An aspartate lies among the hydrophobic side chains of the binding site on RsfS, the ribosomal silencing factor of Oenococcus. This protein is the target for a helical minibinder of 79 residues. All structures and binding effects described here are predicted by computation, and none has been measured.

Target sequence: MESKELLEKIVQIADGKKAENLIALDIRDLSIISDYFLIASADTGRQVQAIAEEIIDQLHKKGISVSHVEGLGEDDWVLLDYGDVVVHLFTTEKRDYYKLEHLWSEAKTVDLSDWITAEF

Starting binder: GAFNRFLSWIERRLKRKIAEIFKKQGATPEELELVKRFVSKLVELARRAPSPESALEILRQIARLAGSKSEFLEAARAN

Predicted complex (target, then binder):
């Protein structure tokens, strides 16, 4: 599966589970770590955990297994390592504190508008 | 805490990725071990940094050096 197709699936699942302020950084030209970082937030640690669990479960049903997980069962930052795509889920407070986006401040963002549902 | 778990994950990821690249470029087992120790030293500096921003800057420098085996090994031997 291409890394951008995997990113699309994860974005759609996270959006469906009400993850907020999704940003996908294209880091293919900046780092050997992965192709994409997906960063998203939610108001509470319980919401962060629920989004992470939904991603893991939905991808597992599609035959896609997470390679490594950090922070599941914790309240404020979960990392899901899918190899070419790495997902970071924060509470809003911890996202603002760590500013992980600054690690790749030069990265282009991926246009997610076709993959998320506009809701009013 | 959560930041220390992220640093541990990135240390393991960088060691694996840099070793794979440098092995393909002909690095010896001794050179690969030196590289892994240097990554560990730099991540330890990031753990002790006064702010997350300073820690992330150190990690960015590791990624930049990984673009050249000879430059990375020179830096590793100097430290």
């Amino acid at each position: 599966m291409e890394s951008k197709e995997l990113l699309e699936k994860i974005v759609q699942i996270a959006d469906g589970k009400k993850a907020e302020n999704l940003i996908a950084l294209d880091i293919r030209d900046l780092s050997i770590i992965s192709d994409y970082f997906l960063i998203a937030s939610a108001d509470t640690g319980r919401q962060v955990q629920a989004i992470a669990e939904e991603i893991i479960d939905q991808l597992h049903k599609k035959g896609i297994s997470v390679s490594h997980v950090e922070g599941l069962g914790e309240d404020d930052w979960v990392l899901l390592d899918y190899g070419d795509v790495v997902v970071h889920l924060f509470t809003t407070e911890k996202r603002d504190y760590y500013k992980l986006e600054h690690l790749w401040s030069e990265a282009k963002t991926v246009d997610l508008s076709d993959w998320i549902t506009a809701e009013f | 805490g959560a930041f220390n778990r992220f640093l541990s994950w990135i240390e393991r990821r960088l060691k694996r990725k840099i070793a794979e690249i440098f092995k393909k470029q002909g690095a010896t087992p001794e050179e690969l071990e030196l590289v892994k120790r240097f990554v560990s030293k730099l991540v330890e500096l990031a753990r002790r940094a006064p702010s997350p921003e300073s820690a992330l800057e150190i990690l960015r420098q590791i990624a930049r050096l990984a673009g050249s085996k000879s430059e990375f090994l020179e830096a590793a031997r100097a430290n």

That aspartate is the target's D81, which meets W9 and R13 on the binder's helix 1. Helix 3 lies against the target between Y97 and L103. Each step is compared with the baseline, the best design so far.

## Step 1: R13K and A63L

Is the version with R13K in helix 1 and A63L in helix 3 a better binder than the start?

Result: Yes, it is predicted to be far better. K13 keeps the salt bridge to target D81 but loses a hydrogen bond to the I33 backbone. Where alanine made no steady contact, L63 reaches the target's I33, L103 and W104. Covering this hydrophobic patch plausibly helps, though neither change is tested alone. Both enter the baseline.

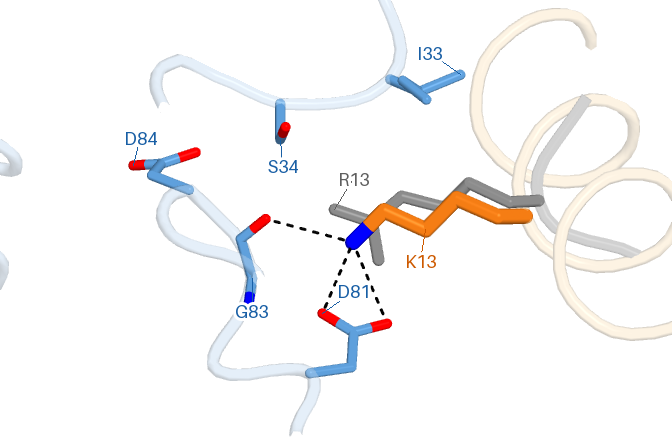
R13K near target I33, D81 and G83, with the old side chain gray, the new one orange and target residues blue. Only one of the repeated predictions is pictured each time, with dashes for its possible hydrogen bonds; the text counts only contacts that most of the models share.

## Step 2: F3M

What does F3M, in helix 1, do to binding?

Result: It leaves predicted binding about the same. Methionine gives up contact with target W77 but still rests on Y98, so a long nonpolar side chain seems an adequate substitute. The baseline keeps F3.

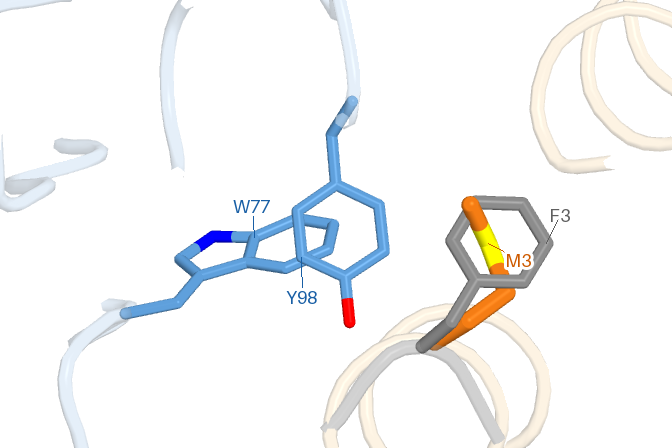
F3M beside target W77 and Y98.

## Step 3: F3A

Is the F3A variant likely to gain or lose affinity?

Result: It is expected to lose a great deal, and F3 stays. Like methionine, alanine keeps target Y98 and loses W77, so those contacts do not explain the difference. Alanine may simply bury too little surface.

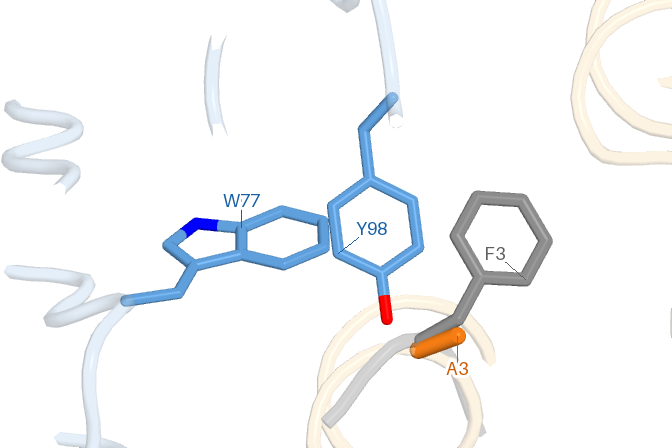
F3A beside target W77 and Y98.

## Step 4: K17W

Does K17W, in helix 1, weaken or strengthen binding?

Result: It weakens modelled binding, and K17 stays. Tryptophan adds target S31 to the lysine's contacts with I32 and I33. However, the binder's K13 loses its hydrogen bond to target G83, while L14 and L63 lose target I32 and I33 respectively. The bulky ring may unsettle its neighbours.

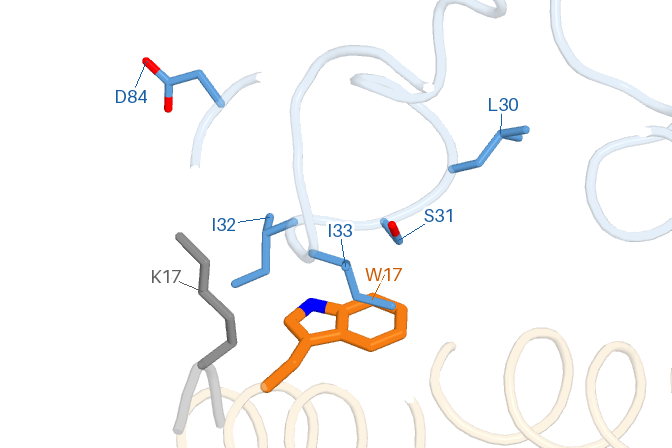
K17W near target S31, I32 and I33.

## Step 5: L14V

What is the effect of L14V, in helix 1?

Result: Strongly unfavourable, as computed binding suffers badly. Leucine rests against target I32, whereas valine only grazes I32 and I33. The shorter, branched side chain probably fills the space poorly, and valine is also less suited to helices. L14 stays.

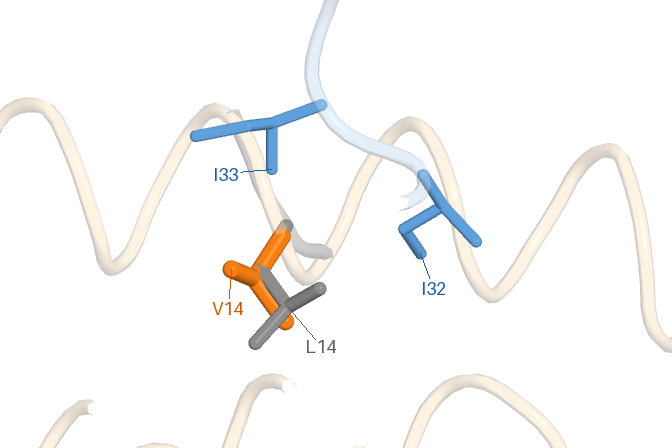
L14V beside target I32 and I33.

## Step 6: L56Y

Does L56Y, in helix 3, make a better binder than the baseline?

Result: Yes, it is predicted to be better. Tyrosine keeps the leucine's contact with target L100, adds H102 and L103, and hydrogen bonds to the Y98 backbone. The ring appears to cover more surface while placing its hydroxyl by a polar partner. New hydrogen bonds also link the binder's K13, E53 and L63 to target I33, H102 and S31 respectively. L56Y joins the baseline.

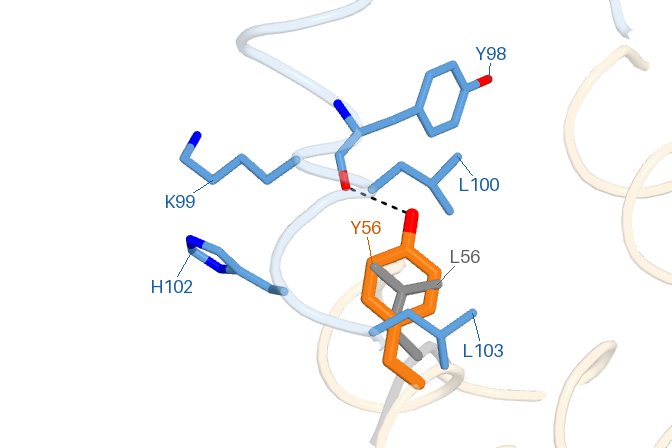
L56Y among target Y98, L100, H102 and L103.

## Step 7: Y56V

What does Y56V do to binding?

Result: It greatly impairs predicted binding. Valine touches only target L103 and has no hydroxyl to offer the Y98 backbone. The binder's E53 and R60 also lose their hydrogen bonds to target H102, suggesting that tyrosine helps seat helix 3. Y56 stays.

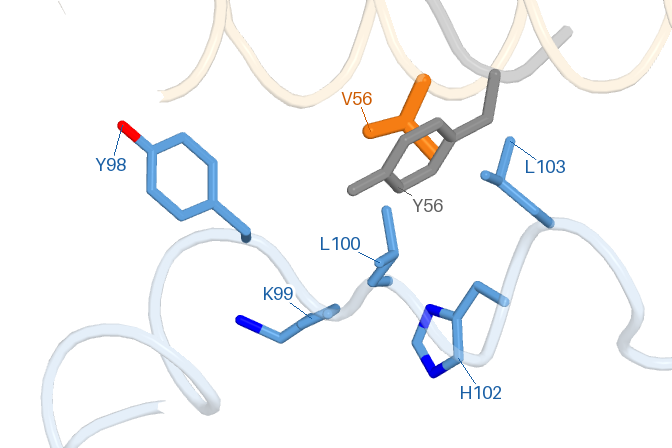
Y56V among target Y98, L100, H102 and L103.

## Step 8: K13Q and L59A

Is affinity likely to rise or fall with K13Q in helix 1 and L59A in helix 3?

Result: It is expected to fall sharply. Neutral glutamine loses the salt bridge to target D81 and the hydrogen bonds to the I33 and G83 backbones. The binder's L59 only brushed target L103, and alanine makes no steady contact. The lost charge is a plausible cause, but L59 might also support the binder's fold. Neither change is kept.

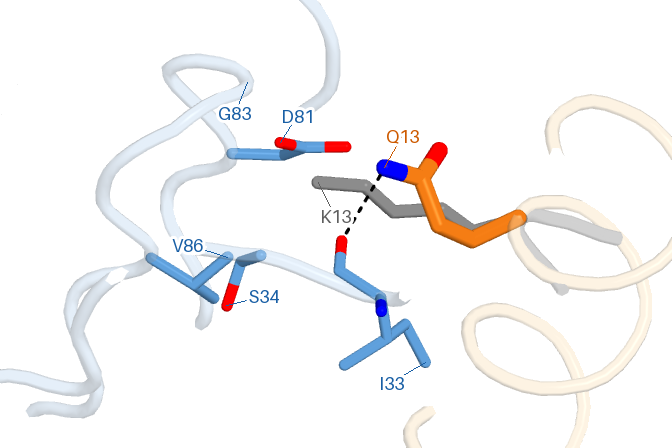
K13Q near target I33, D81 and G83.

## Step 9: A66W

Does A66W, in a binder loop, weaken or strengthen binding?

Result: Neither, as modelled binding is roughly steady. Both side chains touch target I32, and the larger one finds no further partner. A66 stays.

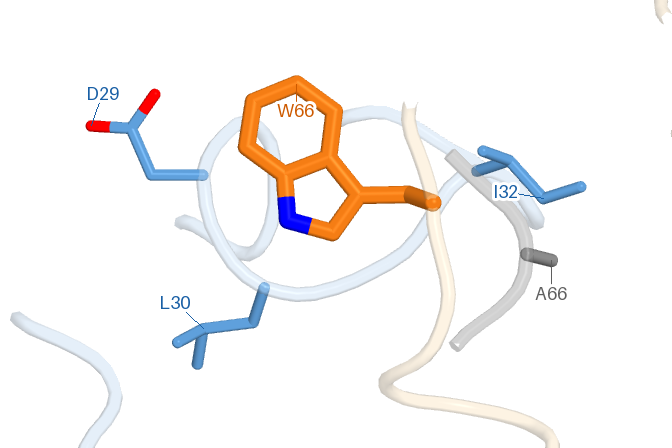
A66W near target D29, L30 and I32.

## Step 10: F3I and F6L

What is the combined effect of F3I and F6L, both in helix 1?

Result: Unfavourable, as computed binding suffers. I3 keeps target Y98 but loses W77, while L6 keeps target W77 but loses H88 and L100. This pair alone cannot show which loss matters, and neither change is kept.

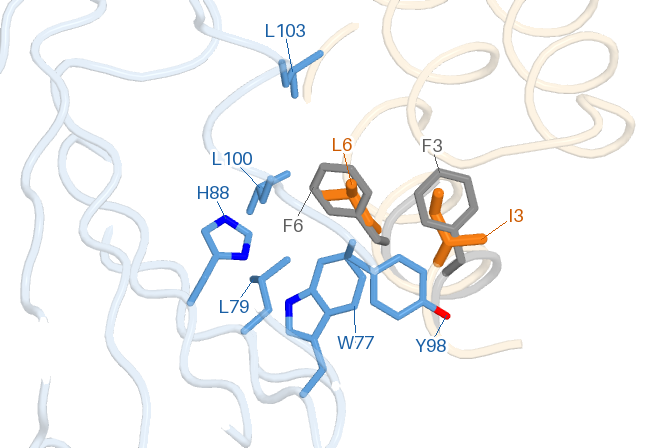
F3I and F6L near target W77, H88, Y98 and L100.

## Step 11: F6L

Does F6L alone make a better binder than the baseline?

Result: No, it is predicted to be poorer. Leucine again holds target W77 without reaching H88 or L100, so F6L could account for the previous loss. The broad phenyl ring seems better able to span this surface, and F6 stays.

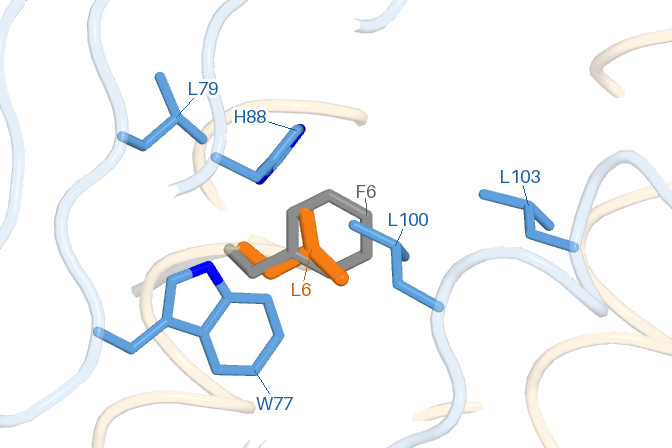
F6L near target W77, H88 and L100.

## Step 12: F72W

What does F72W, in helix 4, do to binding?

Result: It enhances predicted binding. Phenylalanine has no steady contact with the target, but tryptophan reaches its I32. The larger ring probably helps bury this hydrophobic loop residue. F72W joins the baseline.

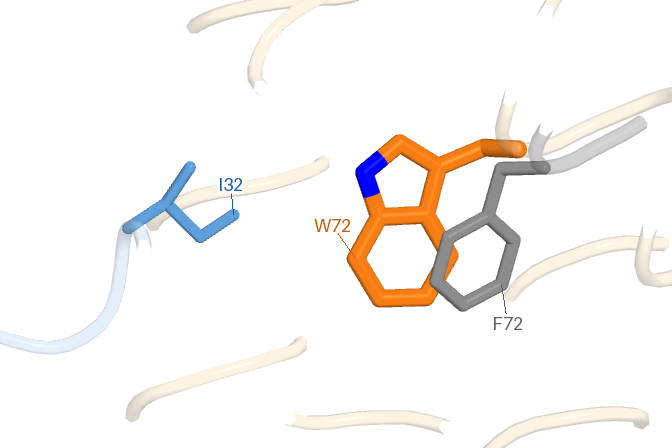
F72W beside target I32.

## Step 13: L63H

Is the L63H variant likely to gain or lose affinity?

Result: It is expected to lose affinity. Histidine touches target L30, S31 and W104, but gives up I33, L103 and the backbone hydrogen bond to S31. The binder's W72 also leaves target I32. A polar ring seems a poor match for this greasy patch, and L63 stays.

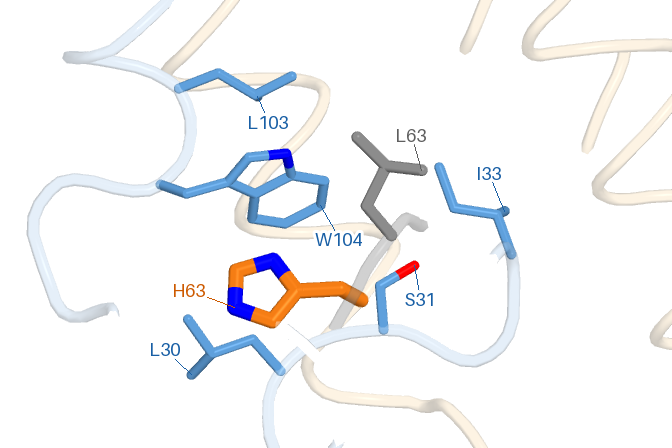
L63H among target L30, S31, I33, L103 and W104.

## Step 14: R60V and L63Q

Do R60V and L63Q, both in helix 3, weaken or strengthen binding?

Result: They weaken modelled binding severely. Valine cannot replace the arginine's hydrogen bonds to the target backbone at H102 and L103, and glutamine retains only target W104. Either loss could contribute, and neither change is kept.

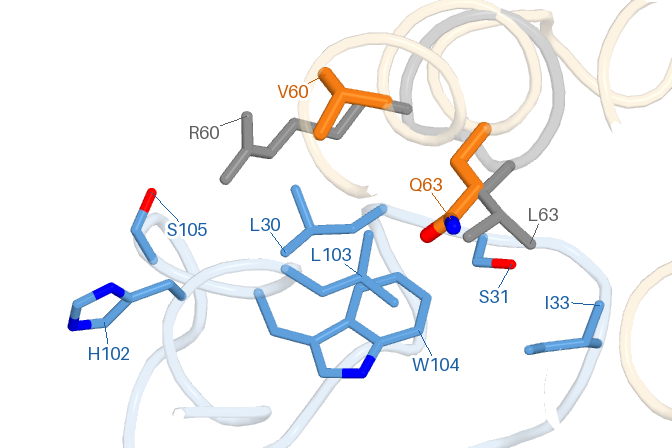
R60V and L63Q near target I33, H102, L103 and W104.

## Step 15: L63R

What is the effect of L63R?

Result: Unfavourable, as computed binding declines. Arginine touches target L30 and W104 and forms a salt bridge with E106, but loses I33 and L103. The binder's R64 meanwhile loses its own bridge to E106, so hydrophobic contact appears to be sacrificed for little net gain in charge pairing. L63 stays.

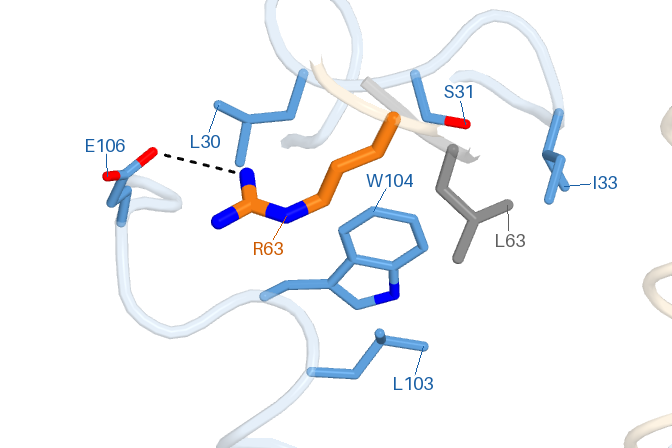
L63R near target L30, I33, L103, W104 and E106.

## Step 16: F6E and Y56H

Is the version with F6E and Y56H a better binder than the baseline?

Result: No, it is predicted to be far poorer. E6 brings a charge to a largely nonpolar surface, keeping target W77 but losing H88 and L100. H56 preserves the hydrogen bond to target Y98 and contact with L103, yet loses L100 and H102. The two effects cannot be separated, and neither change is kept.

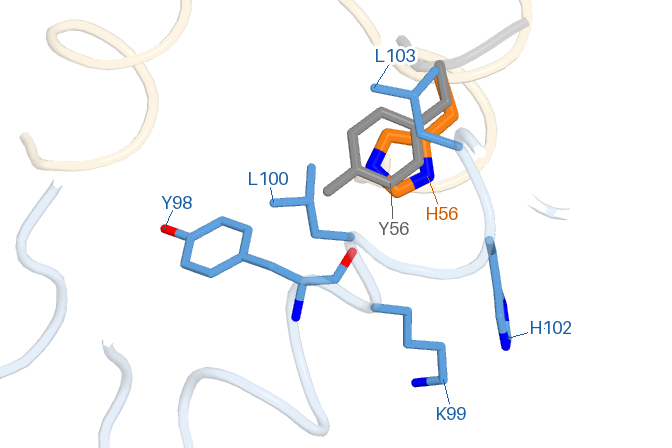
Y56H among target Y98, L100, H102 and L103.

## Step 17: Y56V alongside W72

What does Y56V do now that the baseline carries W72?

Result: It again greatly impairs predicted binding. Valine keeps only target L103, and the binder's E53 loses its hydrogen bond to target H102. A new salt bridge from binder R60 to target E106 apparently cannot compensate. Y56 stays.

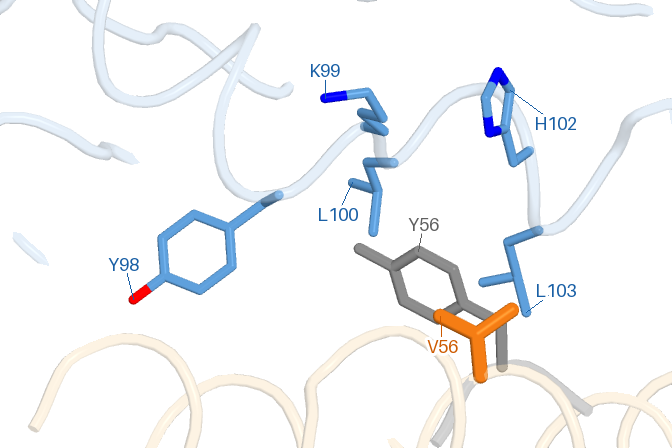
Y56V near target Y98, L100, H102 and L103.

## What does this target want from a binder?

The best design of the series carries R13K, L56Y, A63L and F72W. It is predicted to bind far better than the start, with a confidently modelled interface.

Final binder: GAFNRFLSWIERKLKRKIAEIFKKQGATPEELELVKRFVSKLVELARRAPSPESAYEILRQILRLAGSKSEWLEAARAN

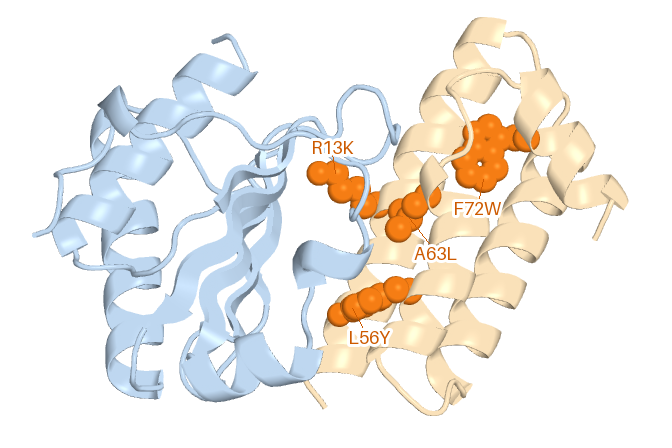
The final complex, with the target pale blue, the binder pale orange and side chains that differ from the start as orange spheres.

On binder helix 1, the predictions favour a sizeable nonpolar residue at position 3, either phenylalanine or methionine, and phenylalanine at 6 to span target W77, H88 and L100. Leucine suits position 14, against target I32. A positive charge at 13 facing target D81 looks useful, though it is only varied in paired changes. The binder's W9 also bonds to D81 and makes broad contact, but is never varied.

On helices 3 and 4, they favour tyrosine at 56 for its ring and hydroxyl, leucine at 63 for the target's I33, L103 and W104, and tryptophan at 72 to reach target I32. Arginine at 60 may help by bonding to the target backbone.

They argue against alanine at 3, smaller side chains at 6, 14 or 56, and polar or charged ones at 63. Bulk alone is not enough: tryptophan makes little predicted difference at 66 and weakens predicted binding at 17.